# A nanobody against a terpene synthase metal-binding domain-containing protein

The target was a terpene synthase metal-binding domain-containing protein from Pentapetalae, possibly a single domain of it.

Target sequence: MANDDMYDTYGSLDEVELFTDAVKRWDTGAMVKLPCYMQICYLAMFNFGNDLAYYDLKIHGLNLLSNIKNEVANNVLGYFEFFLFL

Starting nanobody, numbered sequentially like the target: QVQLQESGGGLVQPGGSLRLSCSASGSISKLLEMGWYRQALGKQRELVANIYINGQADYIDSVKGRFTISRDNAKNMVYLQMNSLKPEDTAVYFCNAIDLIDLRDLEFEDYWGQGTQVTVSS

Predicted starting complex, target first:
Amino acid sequence: MANDDMYDTYGSLDEVELFTDAVKRWDTGAMVKLPCYMQICYLAMFNFGNDLAYYDLKIHGLNLLSNIKNEVANNVLGYFEFFLFL
Amino acid sequence: QVQLQESGGGLVQPGGSLRLSCSASGSISKLLEMGWYRQALGKQRELVANIYINGQADYIDSVKGRFTISRDNAKNMVYLQMNSLKPEDTAVYFCNAIDLIDLRDLEFEDYWGQGTQVTVSS
């Protein structure tokens, strides 16, 4: 007896909420509860955001870290797919 | 290797509107940020507006509510709609872009256009 729709719905929602919360916290401590593939993706997004913010500061003298965090946090699925597709 | 070309500058009366356009061409990888900076005579270049690849935008306080930045990722274009223009907005406006040139090493490159003059005068 297969009831696959309930699996997919509940498991994905909880994991997406945990991932989004970790991104909003911008803290590597929050990711430890995530599945391995999400931890890899989270670290890629975290490193990307910090490196881009450093580049803006170095090249333009602009501290855009908060803005970049908001851009990533408000577009989590887009950035998640961006790094998974790599 | 990326070339940026601005257009849409000109002379306009106070309260008027202009729309600036900037096209990116060449060896484009992924334009993470596009933006507009301006430099008034005798002053340092300053940020006006910046837009990220997913459409979120930043503005300096003096242009909020008057200027709108937008981008068309399919055409590699960025636009600045400037409404309610003031004499203080007179400057050369430069298009800027940050390209992600190496995704594995997170290497970025910074490009500038040649600028377009905006003059707001009665």

Every structure here was modeled, so take each effect on binding as a prediction rather than a measurement.

## Contacts across the three loops

We begin with L100F, in the binder's CDR3. Predicted binding deteriorated sharply relative to the parent, meaning the best design so far, here the starting nanobody. The leucine had only grazed target F82, and the phenylalanine variant gave no reliable pose. So faint a contact did not explain the size of the drop, and the parent stayed.

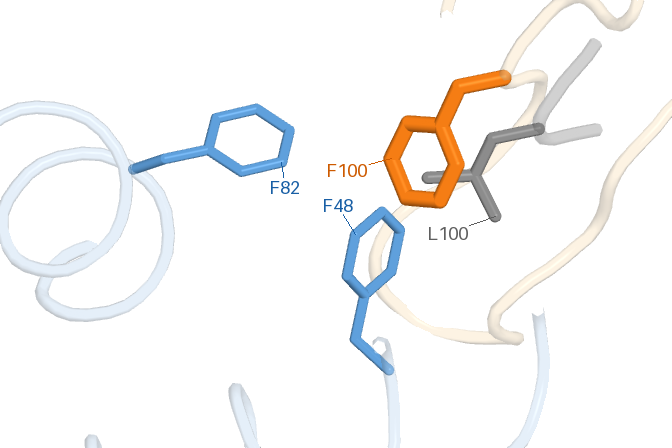
Binder L100F near target F48 and F82, with the old side chain in gray, the new one in orange and target residues in blue. In every panel, a dashed line is a polar contact in that particular model; some don't hold up in repeat predictions, and the text doesn't count them.

The K30W/Q56R change was predicted to hurt binding badly. Binder K30, in CDR1, had rested on target F82. Binder Q56, in CDR2, had packed against target N70 and E71 and hydrogen-bonded to N74 and the N67 backbone. Both replacements were bulkier and may have disturbed these contacts, but with no dependable pose, neither could be singled out.

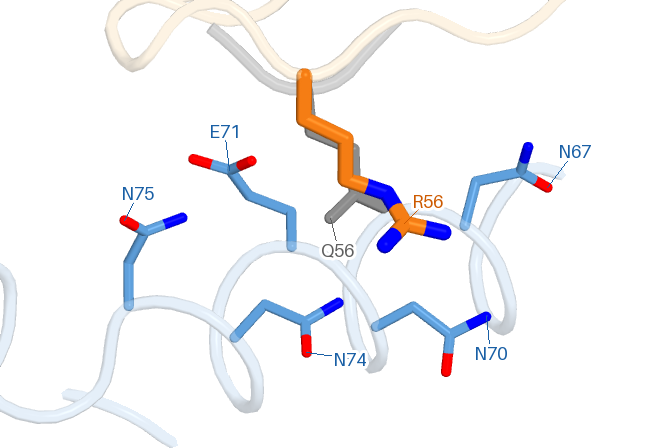
Binder Q56R beside target N67, N70, E71, N74 and N75.

Computed against the parent, E33K/L106I came out negative for binding. Binder E33, in CDR1, had touched target L52 and sat near the like charge of D56, so lysine might have seemed attractive. But the variant also altered the branching of binder L106, which had lain against target N47, F48 and D51. The complex could not be modeled confidently, leaving the charge reversal's own effect unknown.

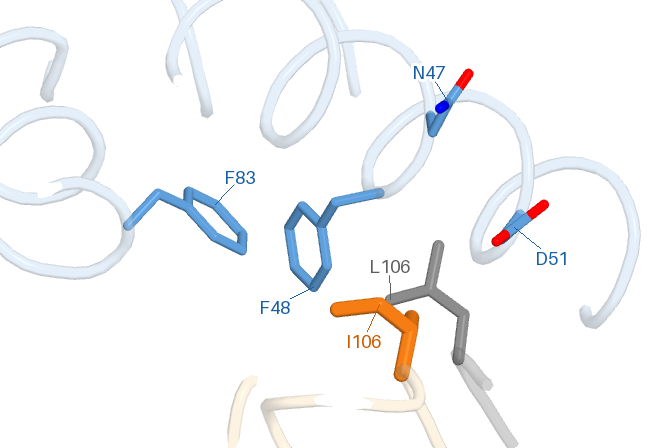
Binder L106I with target N47, F48, D51 and F83.

Predicted binding improved after N54M, in CDR2. The asparagine had hydrogen-bonded to target E71 and Y79 and leaned on N75. Methionine gave up the side-chain bonds, kept the backbone bond to E71, and lay across N75, G78 and Y79. Binder Q56 traded its bond to the target N67 backbone for a backbone bond to E71, while binder I98 left target H60. A long, nonpolar side chain apparently suited this patch, and the variant became the parent.

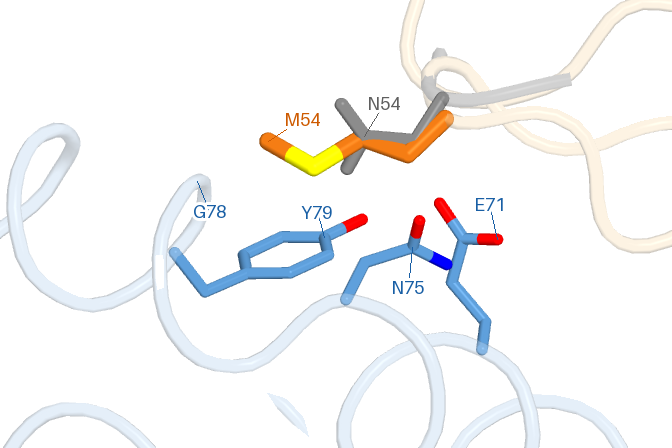
Binder N54M with target E71, N75, G78 and Y79.

The E33W/N96M change was expected to weaken binding greatly. It removed the binder's acid near target D56 and replaced a CDR3 asparagine that had scarcely reached target H60. No trustworthy pose emerged. The two larger side chains may have crowded the interface, though that remained a guess, and both were dropped.

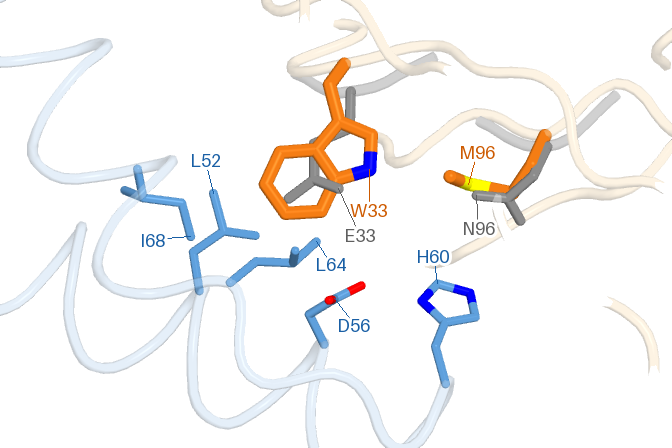
Binder E33W/N96M with target L52, D56, H60, L64 and I68.

## CDR3 and the aromatic site in CDR2

Set against the parent, L103V was flat for computed binding. The binder's leucine had packed on target F83 and L86, at the end of that chain, and the shorter valine reached the same residues. This greasy patch seemed indifferent to the loss of a carbon, and leucine stayed.

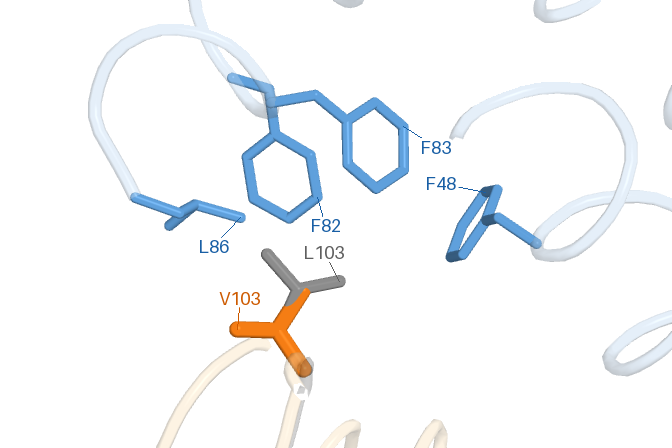
Binder L103V near target F48, F82, F83 and L86.

Predicted binding after Y52H remained comparable. The binder's CDR2 tyrosine had sat against target N67, I68 and E71. Histidine held on to I68 and E71 but lost N67, while binder G55 gained a backbone hydrogen bond to target E71. Those shifts may have offset each other, and the smaller ring was not adopted.

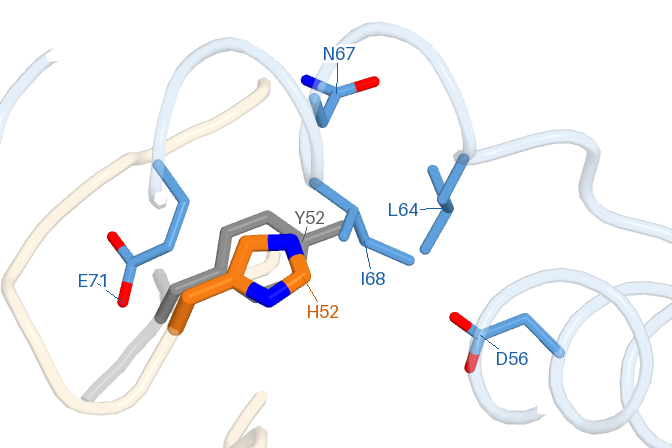
Binder Y52H with target D56, L64, N67, I68 and E71.

The D110E change, in CDR3, was neutral for modeled binding. Like the aspartate, glutamate hydrogen-bonded to target H60, bonded to Y55 through its backbone and touched I59. It no longer packed on Y55, and binder Q56 lost its bond to target N74. The longer acid did much the same job, so the parent was unchanged.

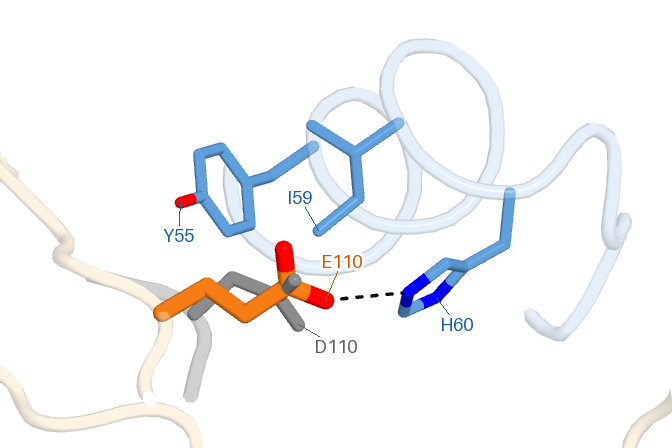
Binder D110E beside target Y55, I59 and H60.

In the computed comparison, L106M came out level with the parent. The binder's leucine had contacted target N47, F48 and D51, whereas methionine touched only F48. That suggested the hydrophobic contact with the ring mattered more than contact with its polar neighbors. Leucine was retained.

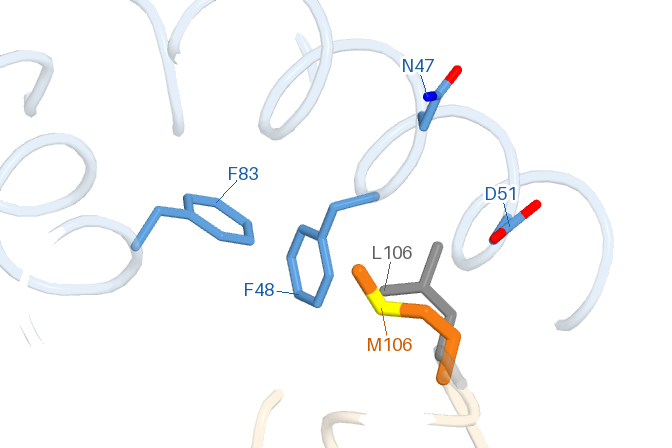
Binder L106M with target N47, F48, D51 and F83.

After Y52F, predicted binding of the target improved. Removing the hydroxyl preserved the ring's contacts with target N67, I68 and E71 and added L64, plausibly because a fully nonpolar ring sat more comfortably beside leucine and isoleucine. Elsewhere, binder D110 gained a hydrogen bond to target Y55 but let go of I59 and H60, and binder Q56 lost its bond to target N74. F52 joined M54 in the new parent.

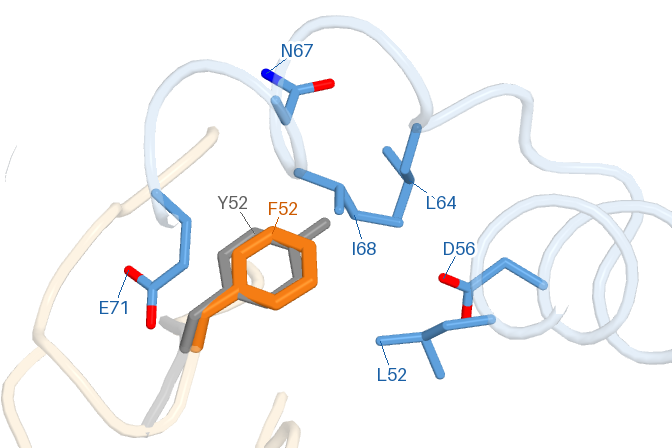
Binder Y52F with target L52, D56, L64, N67, I68 and E71.

The F52N/D58N change was predicted to be very damaging to binding. It exchanged that ring for a small amide and neutralized binder D58, which had touched and hydrogen-bonded to target N67. The model found no convincing pose. Losing the ring's cover over target L64 and I68 was a plausible cause, but it could not be separated from losing the charge.

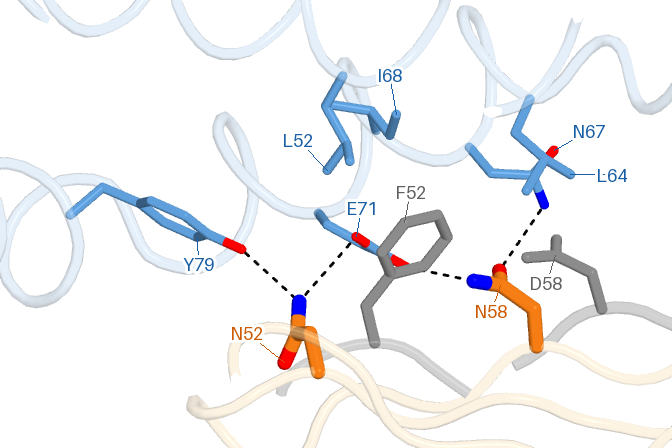
Binder F52N/D58N with target L52, L64, N67, I68, E71 and Y79.

Compared with the parent, L103M made no real difference to computed binding. The binder's leucine by now touched target F82, F83 and L86, and methionine kept F82 and L86. As with valine, a different hydrophobic shape appeared to serve equally well, and the parent stood.

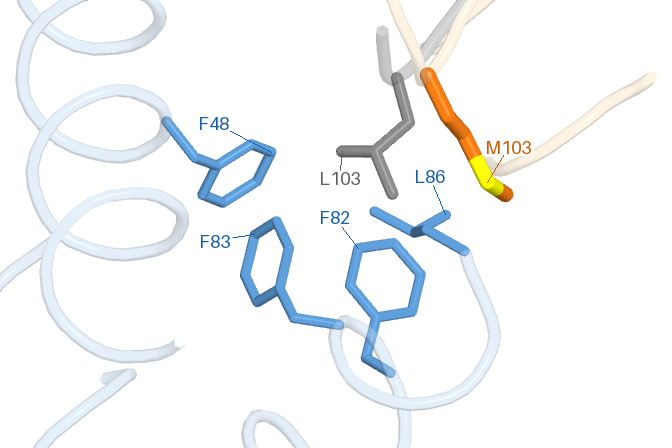
Binder L103M near target F48, F82, F83 and L86.

## The face around target F48 and L52, and the neighboring helix

Predicted binding improved with L32V/A57T. In CDR1, valine packed on target F48 and L52 just as leucine had. In CDR2, threonine brushed target N67, where alanine had made no lasting contact. Binder F52 and I98 now reached target L52, and binder D110 regained target I59, although the hydrogen bonds from binder D58 to target N67 and from D110's side chain to Y55 disappeared. The binder may have settled more snugly around L52. Neither mutation could be credited alone, and both were carried forward.

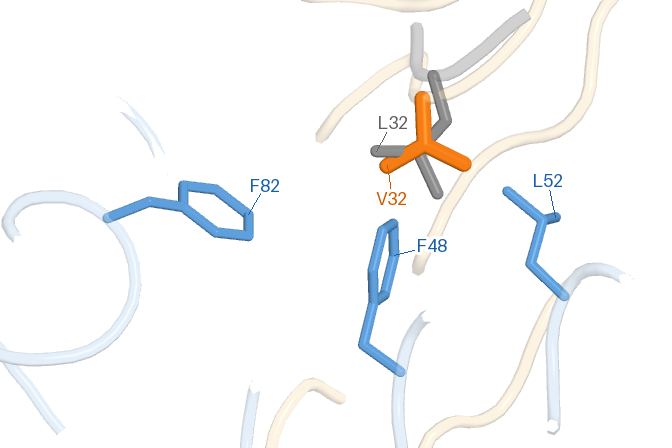
Binder L32V with target F48, L52 and F82.

The L103V change, repeated on this new parent, was neutral for predicted binding. The binder's leucine had touched target F83 and L86, and valine added F82. The extra contact brought no evident benefit, again suggesting a tolerant position, so leucine remained.

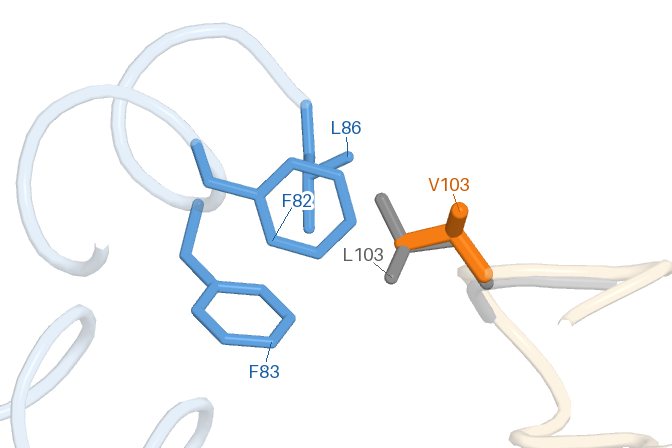
Binder L103V beside target F82, F83 and L86.

Computed against the parent, F52I/M54D was strongly negative for binding. Isoleucine kept target N67, I68 and E71 but fell short of L52 and L64. Aspartate lost methionine's backbone bond and its packing on target N75, G78 and Y79, and hardly touched E71, whose like charge may have repelled it. Binder I53 picked up target Y79, but binder G55 lost its bond to E71 and binder L100 left F82. Both mutated sites had lost contacts, so the blame could not be divided.

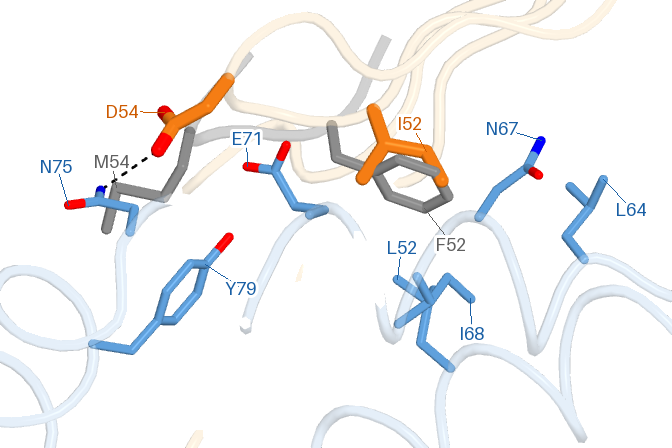
Binder F52I/M54D with target L52, L64, N67, I68, E71, N75 and Y79.

Modeled binding after L100F/L103V remained comparable, and the parent was kept. Binder L100 had by then packed on target F48 and F82. Phenylalanine added F83, while binder V103 preserved the contacts with F83 and L86. Recall that L100F alone had fared very poorly on the starting design. The neighboring valine or the intervening mutations may have accommodated the ring, so its effect seemed to depend on context.

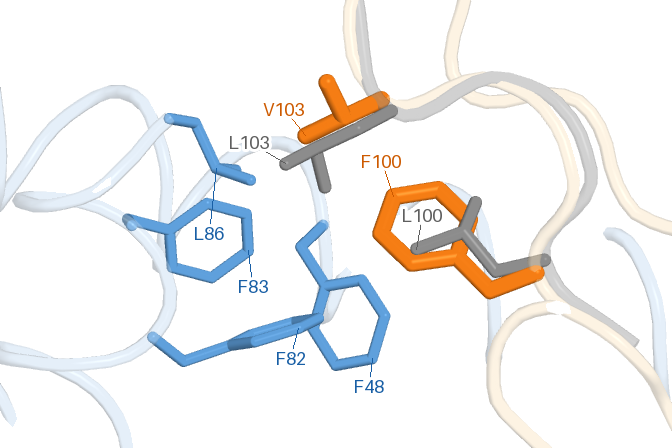
Binder L100F/L103V among target F48, F82, F83 and L86.

The E33N/F108L change was predicted to hurt binding. Asparagine removed the like-charge pairing with target D56 but only skimmed L64. In CDR3, binder F108 had spanned target F48, D51, L52 and Y55, whereas leucine reached just L52 and Y55. Binder L106 also lost target D51. The reduced packing probably outweighed any electrostatic relief, though neither mutation was tested alone.

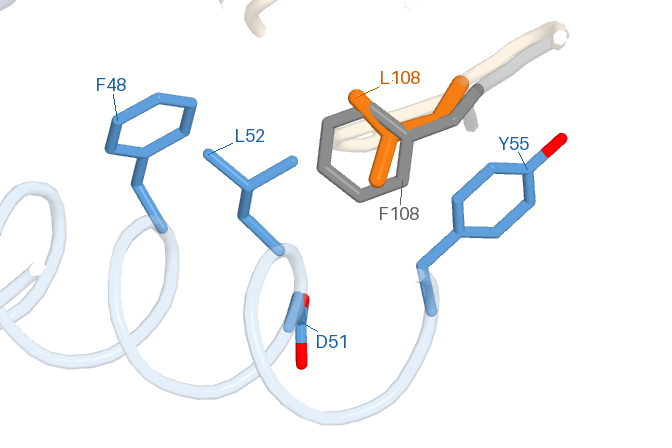
Binder F108L with target F48, D51, L52 and Y55.

Relative to the parent, V32R/D58P came out far worse for computed binding. Arginine made no stable contact where valine had packed on target F48 and L52, while proline still touched target N67. Packing also vanished between binder Y37 and target H60, binder I98 and target L52, and binder L100 and target F82. A long, charged side chain was probably a poor match for that hydrophobic spot, but proline could also have strained the backbone.

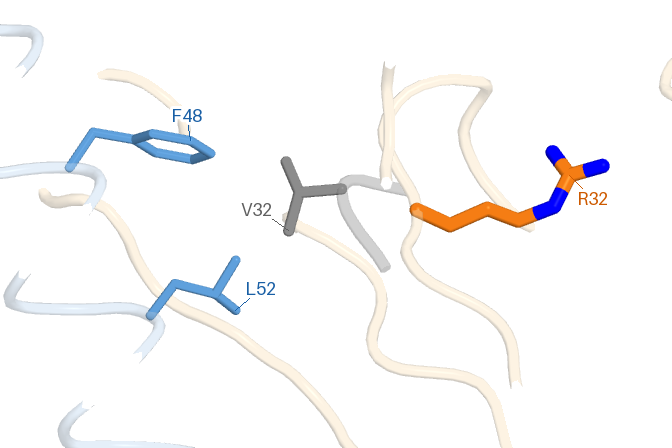
Binder V32R near target F48 and L52.

Predicted binding deteriorated after M54N, which restored the original residue. Asparagine kept the backbone bond to target E71, added a side-chain bond to it and still touched N75, but it lost G78 and Y79. Here, then, the same exchange ran in reverse on a different parent, and again packing seemed worth more than polar bonding. Methionine stayed.

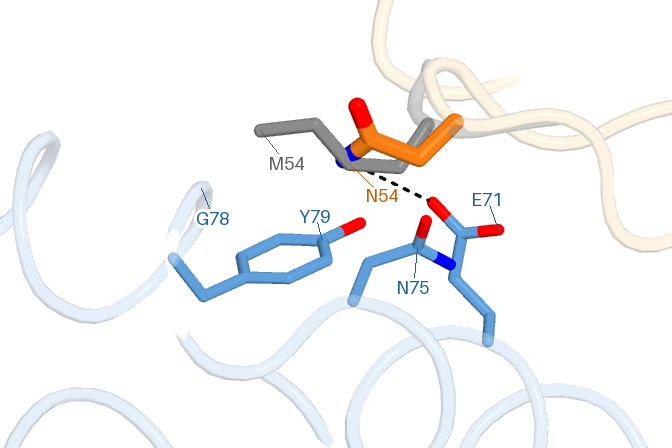
Binder M54N with target E71, N75, G78 and Y79.

## The whole interface

The best design carried L32V/Y52F/N54M/A57T. Its predicted binding was far better than that of the starting nanobody, and its interface was modeled with confidence.

Final sequence: QVQLQESGGGLVQPGGSLRLSCSASGSISKLVEMGWYRQALGKQRELVANIFIMGQTDYIDSVKGRFTISRDNAKNMVYLQMNSLKPEDTAVYFCNAIDLIDLRDLEFEDYWGQGTQVTVSS

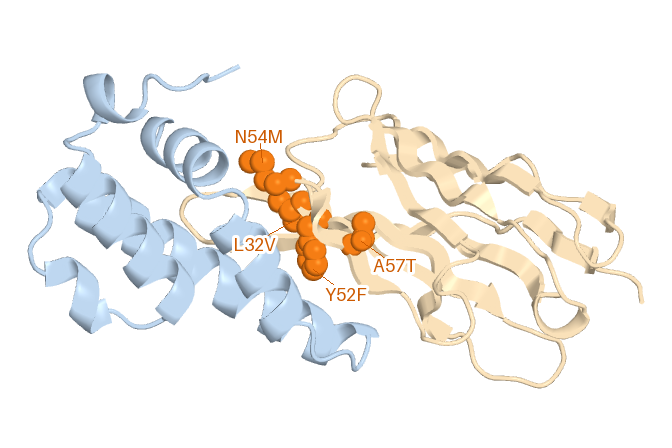
The final complex, with the target in pale blue, the binder in pale orange and side chains that differ from the start as orange spheres.

So what did this target want? The predictions favored nonpolar coverage of its helices, with the clearest evidence in the binder's CDR2. Position 54 did best with methionine reaching target G78 and Y79, its backbone bonded to E71. Position 52 did best with phenylalanine against target L52, L64 and I68.

Around target F48 and L52, the models favored a compact hydrophobic residue at binder position 32, with valine arriving together with T57, and the broad ring of F108, supported by I98, L100 and L106. Binder position 103 accepted leucine, valine or methionine, position 106 leucine or methionine, and position 110 either acid near target H60. Framework residues Y37 and L47 covered target L62 but were never varied.

The predictions argued against returning binder position 54 to asparagine. More tentatively, because these mutations came in pairs, they disfavored an acid at 54, a non-aromatic residue at 52 or 108, and arginine at 32. Phenylalanine at 100 was risky, and no variant that replaced binder E33 helped, despite its closeness to target D56. Overall, the models favored well-fitted hydrophobic packing, even at the cost of side-chain hydrogen bonds.